# Substitutions in a minibinder against cytochrome c

A tyrosine stands out on one helix of the target, a cytochrome c from Pseudomonadota, offering an aromatic ring amid a row of lysines and arginines. A helical minibinder of 94 residues is modelled against this surface.

Target sequence: MQRWRRVLVLIAGMSALSAASVHGAPPEDGKAVFERRQDTMKRMGRPLYLGIGRVVKGKAPYGPDTVTAAESVASLASTLDRALFPPGSNVAESKIKPEIFAASEHVDQLIAAVKTAAGKLVPVVRTGDRAAITAAYTAVADACNACHTEFRKEE

Starting binder: MAKSALELAQDYKYMSPAERDKFKRKMREIMKKLKKGEKVPGFEDLSGPLLAVAKKLSEEEQEEFLEDFIDEILAVDAKSPEQLEAIIRKLLNR

Modelled complex:
């Protein structure tokens, strides 16, 4: 069955422009991008920290689920793009610094570093080599930290 | 306004590994304050459970507890103080 679920398409912002004015203003389109960005980051946490990080910390055994987790991290990282960071998406709930919007080439480099580290994670995790897995996990962590330290608001 | 226990836990979901370490340091400070009898604004719902952690666990055990606490918050996608308390009690009773 072909389902053009208006909820999913409308979350992508297609109808927000037509609903403008009082309640459907541009902030709702920016909120949809913010929510998609937030969702990507939330979905990263389980495979990264629970799937691989616990194995690195000696709190879970290495096994097929570790490989599946690495594939999930790489897949999620592959969706990262500067298009997830348009200025209109910095709604009140957003935790990013506005400086990110003026640093587009630098942000591209930081995103590329995450993608590269996450991509390398998969073949390394498949080897089962625990020292190599720890190093590859740390490289992903370092790439994430680089962007978060620079562009995520302090609490 | 002091950030509540739930607000702090919700913010962790976007934290990099280094930011997770900062969360653990903040939680240790809160537990030290509770052990001294101080009230911590925003942690009223969790003061009892966290005081139990501070009294029953050594500092090394508290570090392991906090690692597991962050991981459990993520695993169950905790959204309420009741869920946070349940995680704490689960980890203390393991």
């Amino acid at each position: 069955m072909q389902r053009w679920r208006r909820v999913l398409v409308l979350i992508a912002g297609m109808s927000a422009l037509s609903a403008a004015s009082v309640h459907g203003a541009p902030p709702e389109d920016g909120k949809a991008v913010f929510e998609r960005r937030q969702d990507t980051m939330k979905r990263m946490g389980r495979p990264l920290y629970l799937g691989i990080g616990r194995v690195v910390k000696g709190k879970a055994p290495y096994g097929p689920d570790t490989v599946t987790a690495a594939e999930s991290v790489a897949s999620l990282a592959s969706t990262l793009d500067r298009a997830l960071f348009p200025p209109g998406s910095n709604v009140a709930e957003s935790k990013i610094k506005p400086e990110i919007f003026a640093a587009s080439e630098h942000v591209d480099q930081l995103i590329a570093a995450v993608k590269t580290a996450a991509g390398k994670l998969v073949p390394v995790v498949r080897t089962g080599d625990r020292a190599a897995i720890t190093a590859a996990y740390t490289a992903v962590a370092d790439a994430c930290n680089a962007c978060h330290t620079e562009f995520r608001k302090e609490e | 306004m002091a950030k509540s226990a739930l607000e702090l836990a919700q913010d962790y979901k976007y934290m990099s590994p280094a930011e997770r370490d900062k969360f653990k340091r903040k939680m240790r400070e809160i537990m030290k304050k509770l052990k001294k009898g101080e009230k911590v604004p925003g942690f009223e719902d969790l003061s009892g459970p966290l005081l139990a952690v501070a009294k029953k666990l050594s500092e090394e055990e508290q570090e392991e507890f906090l690692e597991d606490f962050i991981d459990e918050i993520l695993a169950v996608d905790a959204k309420s103080p009741e869920q946070l308390e349940a995680i704490i009690r689960k980890l203390l009773n393991r």

All structures here are computed predictions, and each outcome comes from scoring their interface rather than from measurement. Every step alters the incumbent, the best binder so far.

## Glu19 to Arg and Arg20 to Gln

What happens when the binder's second helix takes Glu19 to Arg together with Arg20 to Gln? The variant is far inferior to the starting design by the score.

Glu19 hydrogen-bonds to target His148 and forms a salt bridge with target Arg152, while binder Arg20 rests against target Tyr49. The variant cannot be placed reliably. A positive charge facing Arg152 is a plausible cause, though the two substitutions cannot be separated.

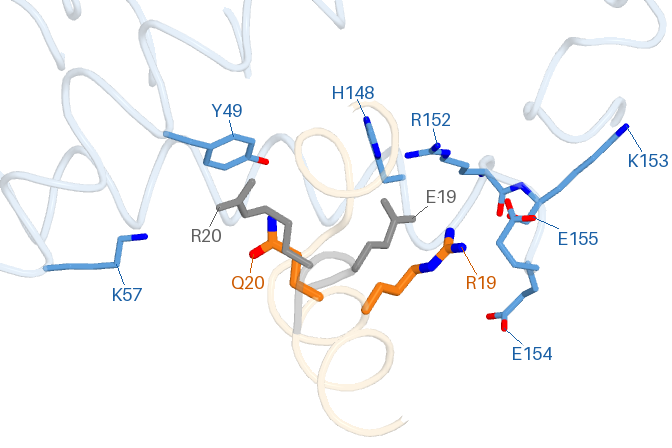
Glu19 to Arg and Arg20 to Gln are overlaid on the earlier pose, with old side chains gray, new ones orange, and target residues including Tyr49, His148 and Arg152 blue. These views use one predicted model apiece and draw its polar contacts as dashes; some don't hold up in repeat predictions, and the text doesn't count them.

## Pro17 to Lys

How does Pro17 to Lys fare at the start of that helix? By the score, it is greatly inferior.

The proline ring nestles against target Tyr49 and Ala141, and with lysine no dependable binding arrangement emerges. A long, charged chain probably suits this nonpolar spot poorly.

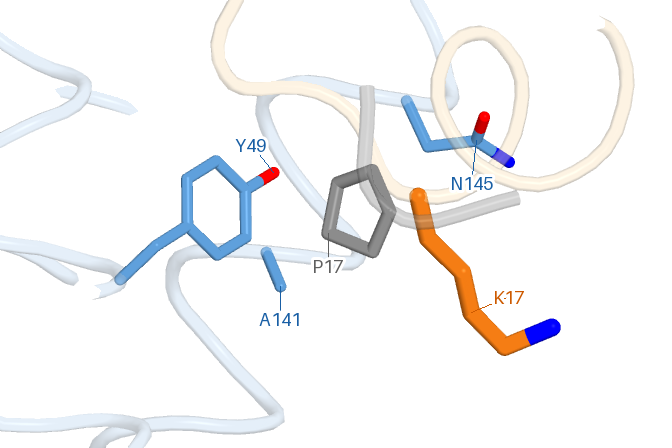
Pro17 to Lys is shown with target Tyr49, Ala141 and Asn145.

## Tyr12 to Ala and Tyr14 to Gly

What about Tyr12 to Ala and Tyr14 to Gly in the binder's first helix? This pair scores as far inferior.

Tyr12 has no consistent target partner, but Tyr14 lies against target Met41 and Lys42. Glycine removes that packing surface and may loosen the helix. The variant's placement is uncertain, and either substitution could be responsible.

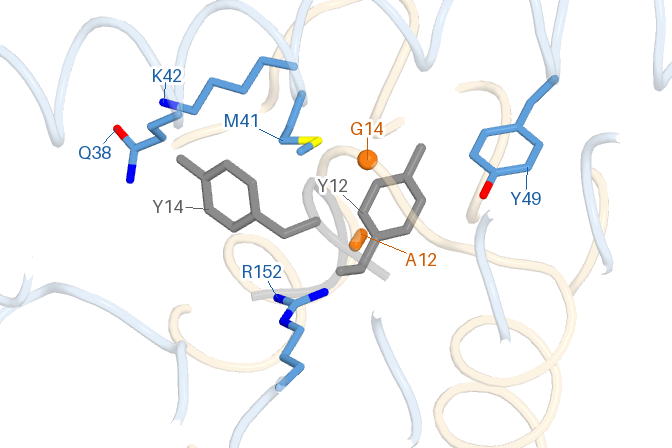
Tyr12 to Ala and Tyr14 to Gly are overlaid on the earlier pose, with target Gln38, Met41 and Lys42.

## Tyr14 to Asn and Glu64 to Tyr

Where does Tyr14 to Asn lead, combined with Glu64 to Tyr in the binder's fourth helix? The score marks the result as inferior by a wide margin.

Asparagine lacks the broad ring of Tyr14, and tyrosine cannot reproduce the salt bridge from Glu64 to target Lys59. Both losses may matter, but the predicted complex is too uncertain to show new contacts.

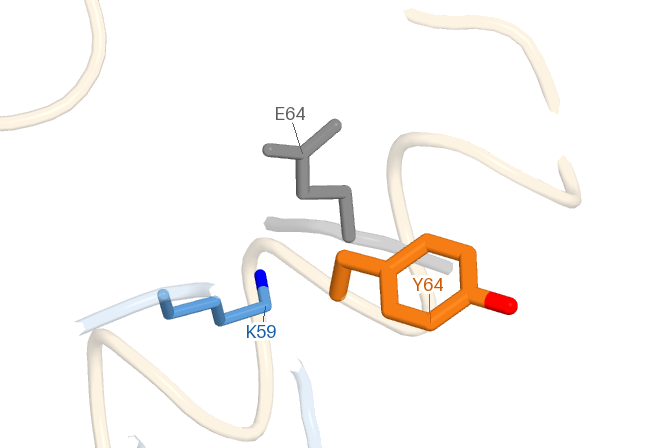
Glu64 to Tyr is overlaid on the earlier pose beside target Lys59.

## Pro17 to Ala

What does the binder make of Pro17 to Ala? It is far inferior by the score.

As with lysine, the prediction finds no settled position, so bulk and charge cannot be the whole explanation. Proline likely supplies both a close fit against target Tyr49 and Ala141 and a rigid start to the helix.

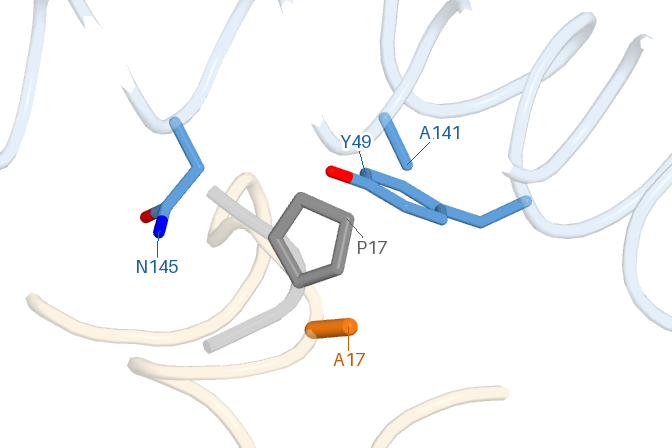
Pro17 to Ala appears with target Tyr49, Ala141 and Asn145.

## Lys22 to Glu

How does a charge reversal, Lys22 to Glu, affect the binder's second helix? The variant scores as inferior, so the starting design remains the incumbent.

Lys22 pairs with target Glu154, whereas the variant has no trustworthy placement. Repulsion between the two glutamates is a reasonable guess.

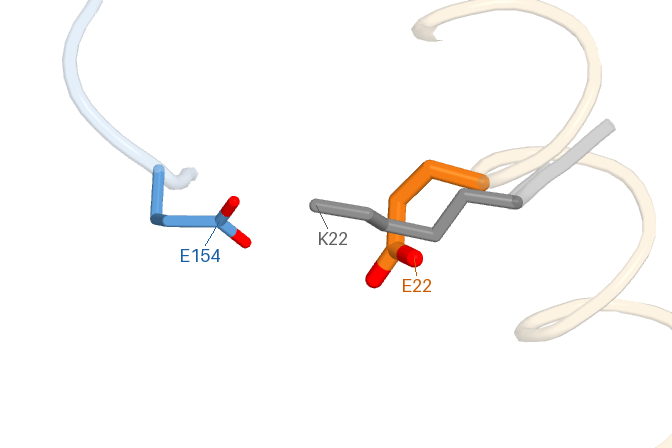
Lys22 to Glu is drawn with target Glu154.

## Met27 to Leu

What follows from Met27 to Leu, farther along the same helix? This design is superior by the score and becomes the incumbent.

Neither residue keeps contact with the target. Elsewhere, binder Pro17, Glu67 and Asp71 gain packing against target Asn145, Lys59 and Arg54, respectively. Leucine, less flexible than methionine, may help indirectly by adjusting the binder's own packing.

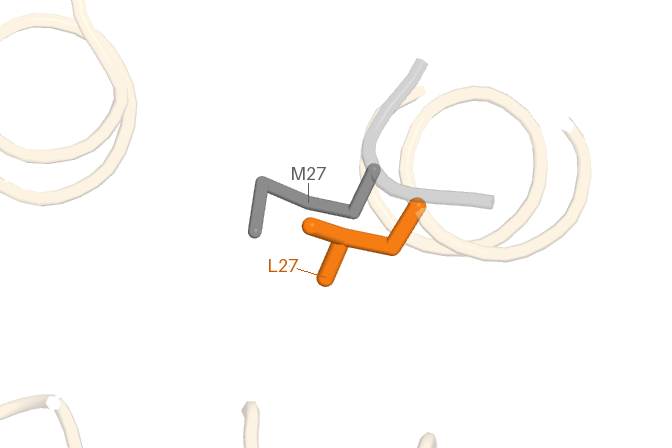
Met27 to Leu is shown with no target residue near enough to draw.

## Ala18 to Gly and Phe23 to Leu

With Leu27 in place, what do Ala18 to Gly and Phe23 to Leu bring to the second helix? The score rates the pair far superior, and both carry forward.

Glycine keeps alanine's backbone hydrogen bond to target Asn145, while position 23 has no lasting target contact before or after. Target Arg152 gains a salt bridge from binder Asp11 and packing from binder Glu19, and binder Lys3 settles against target Glu155. Binder Pro17 loses its packing on Asn145, and binder Lys22 its bridge to target Glu154, which therefore seems dispensable. Smaller side chains may let the helix seat better, but neither substitution earns the credit alone.

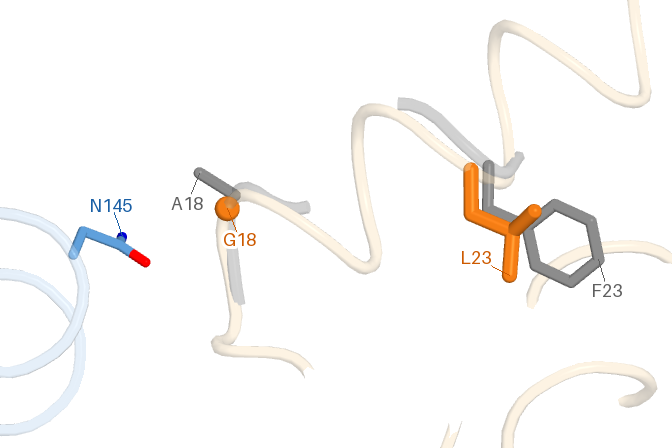
Ala18 to Gly and Phe23 to Leu appear with target Asn145.

## Arg20 to Gly

How does Arg20 to Gly compare with this new incumbent? It comes out far inferior by the score.

Arginine's long chain leans on target Tyr49, and glycine offers no replacement. Binder Asp11 also loses its bridge to target Arg152. Lost packing and a more flexible second helix probably outweigh the contacts gained nearby.

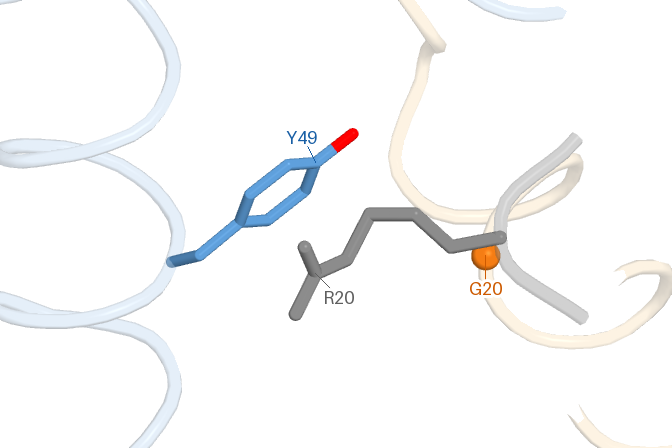
Arg20 to Gly is shown beside target Tyr49.

## Gly18 to Tyr

What is the effect of Gly18 to Tyr, early in that helix? By the score, the design is markedly inferior.

Tyrosine retains the backbone hydrogen bond to target Asn145 and adds packing against target Asn145 and Thr149. The contacts do not explain the large drop, although the ring may crowd a close approach.

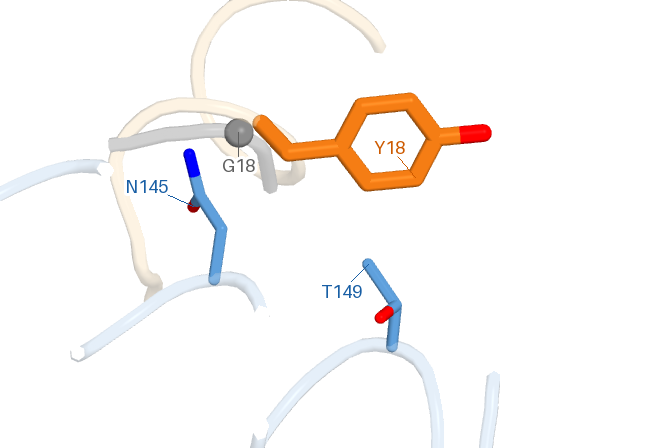
Gly18 to Tyr is drawn with target Asn145 and Thr149.

## Glu64 to Trp

And Glu64 to Trp, alone in the binder's fourth helix? The variant proves far inferior by the score.

Tryptophan cannot form glutamate's salt bridge to target Lys59, and the binder's position becomes uncertain. This suggests that the negative charge matters, consistent with the earlier tyrosine variant.

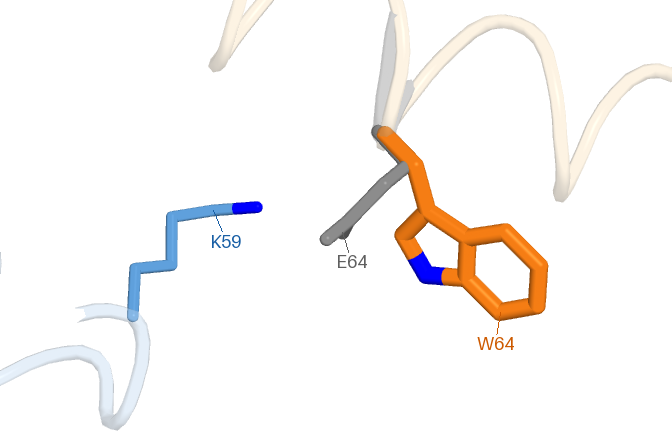
Glu64 to Trp is overlaid on the earlier pose beside target Lys59.

## Pro17 to Val and Leu74 to Glu

What comes of pairing Pro17 to Val with Leu74 to Glu, in the binder's second and fourth helices? Together they score as greatly inferior.

Leu74 fills a patch formed by target Gly45, Arg46, Tyr49 and Leu50, where burying a carboxylate would probably be costly. Valine also removes the proline ring from beside Tyr49. No reliable complex emerges, and either substitution might suffice.

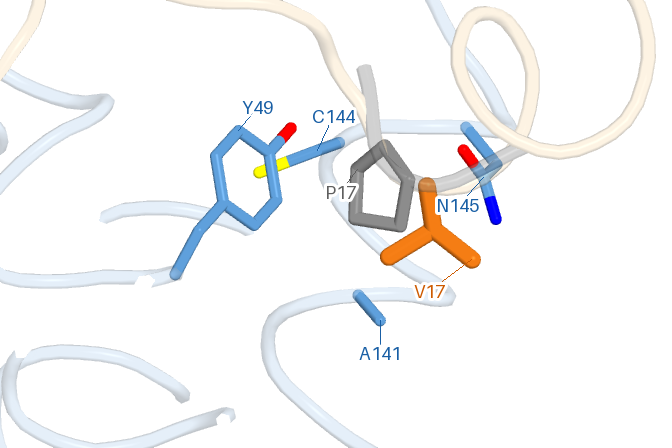
Pro17 to Val is overlaid on the earlier pose with target Tyr49, Ala141, Cys144 and Asn145.

## Arg20 to Tyr and Leu74 to Phe

How do two aromatic substitutions in the binder, Arg20 to Tyr and Leu74 to Phe, perform? The incumbent is far superior by the score.

Tyr20 still touches target Tyr49 and adds a hydrogen bond to target Lys57. Phe74 keeps most of leucine's contacts but stops packing against target Arg46. Salt bridges from binder Asp11 and Glu67 to target Arg152 and Lys57 disappear, so the rings may shift the interface at the expense of its charge pairs.

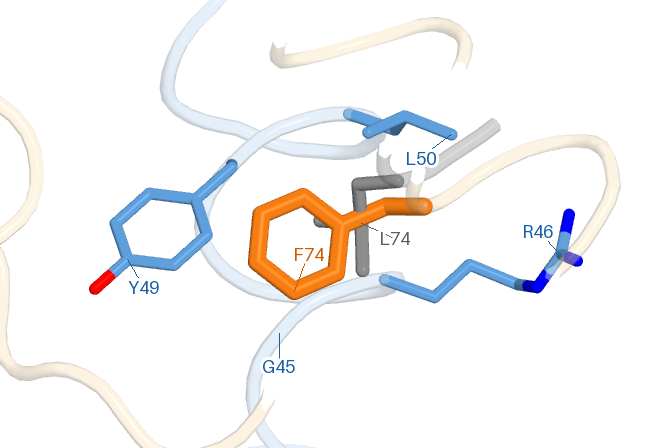
Leu74 to Phe appears among target Gly45, Arg46, Tyr49 and Leu50.

## Glu19 to Thr

What does Glu19 to Thr do in the binder's second helix? It leaves the design far inferior by the score.

Glutamate reaches target His148 and Arg152, whereas threonine only grazes target Asn145. The bridge from binder Asp11 to Arg152 goes too. Both length and negative charge appear useful here, which also fits the earlier arginine variant.

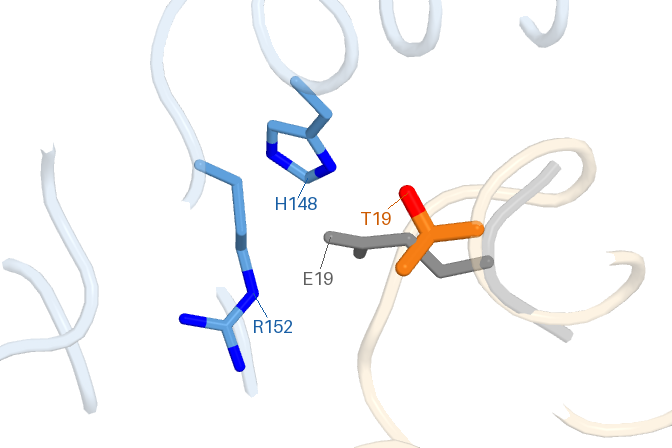
Glu19 to Thr is shown with target His148 and Arg152.

## Tyr14 to Ile and Gly18 to Asp

Where do Tyr14 to Ile and Gly18 to Asp take the binder? The outcome is inferior by the score, and the gap is large.

Isoleucine keeps tyrosine's contacts with target Gln38 and Lys42 and adds target Met41 and Arg152. Aspartate adds packing and hydrogen bonding at target Asn145, while binder Ser16 parts from target Cys144. These contacts give no clear explanation, though crowding at position 18 would agree with the tyrosine result there.

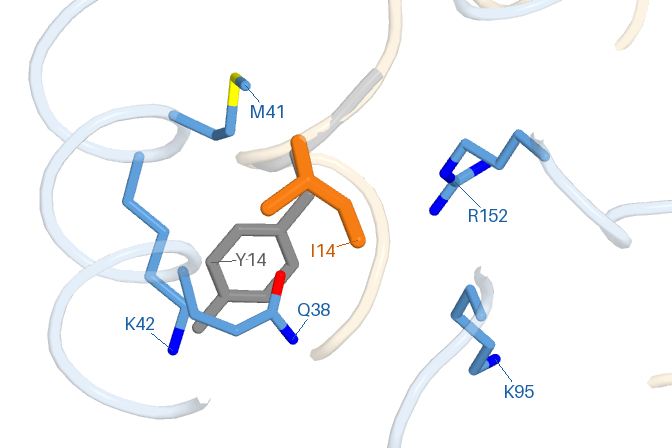
Tyr14 to Ile is drawn with target Gln38, Met41, Lys42, Lys95 and Arg152.

## Asp45 to Pro

What results from Asp45 to Pro in the binder's third helix? The score finds it superior, and the substitution is kept.

Neither residue engages the target steadily. The only new feature, binder Glu7 lying near the like-charged target Glu155, does not account for the gain. Proline may act by stiffening the local backbone.

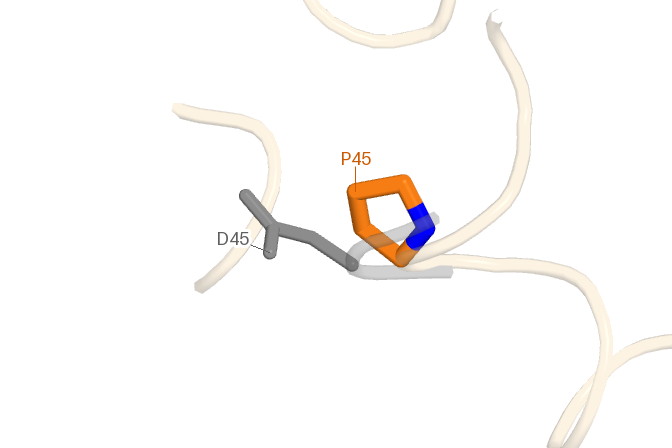
Asp45 to Pro is shown with no target residue within drawing range.

## The resulting design and its interface

The best design combines Ala18 to Gly, Phe23 to Leu, Met27 to Leu and Asp45 to Pro. It is far superior to the start by the score, and its interface is predicted with confidence.

Final binder: MAKSALELAQDYKYMSPGERDKLKRKLREIMKKLKKGEKVPGFEPLSGPLLAVAKKLSEEEQEEFLEDFIDEILAVDAKSPEQLEAIIRKLLNR

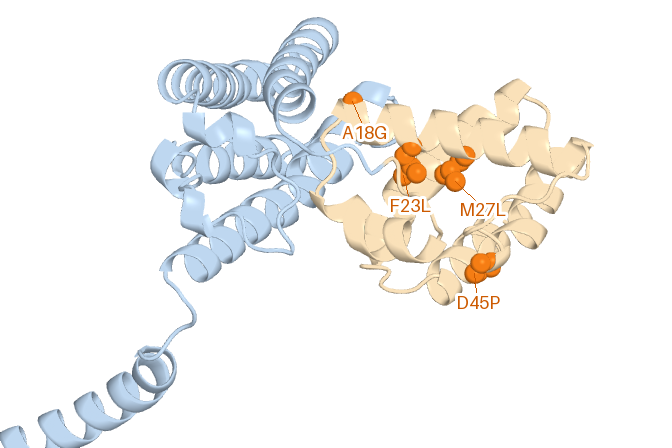
The final complex shows the target in pale blue, the binder in pale orange, and side chains that differ from the start as orange spheres.

The predictions favor a binder that surrounds target Tyr49 with a rigid Pro17, a long Arg20 and an aliphatic Leu74. They also favor acids facing the target's basic residues: binder Asp11 and Glu19 at target Arg152, and binder Glu64, Glu67, Asp68 and Asp71 along target Arg54, Lys57 and Lys59. Binder position 18 seems best kept tiny beside target Asn145. Binder Tyr14 looks worth retaining, although it is never changed alone.

The modelled results argue against replacing Pro17, removing the acids at binder positions 19 and 64, reversing the charge at 22, or adding bulk merely to collect contacts. They favor preserving the central contacts while adjusting the binder residues that lie away from the target.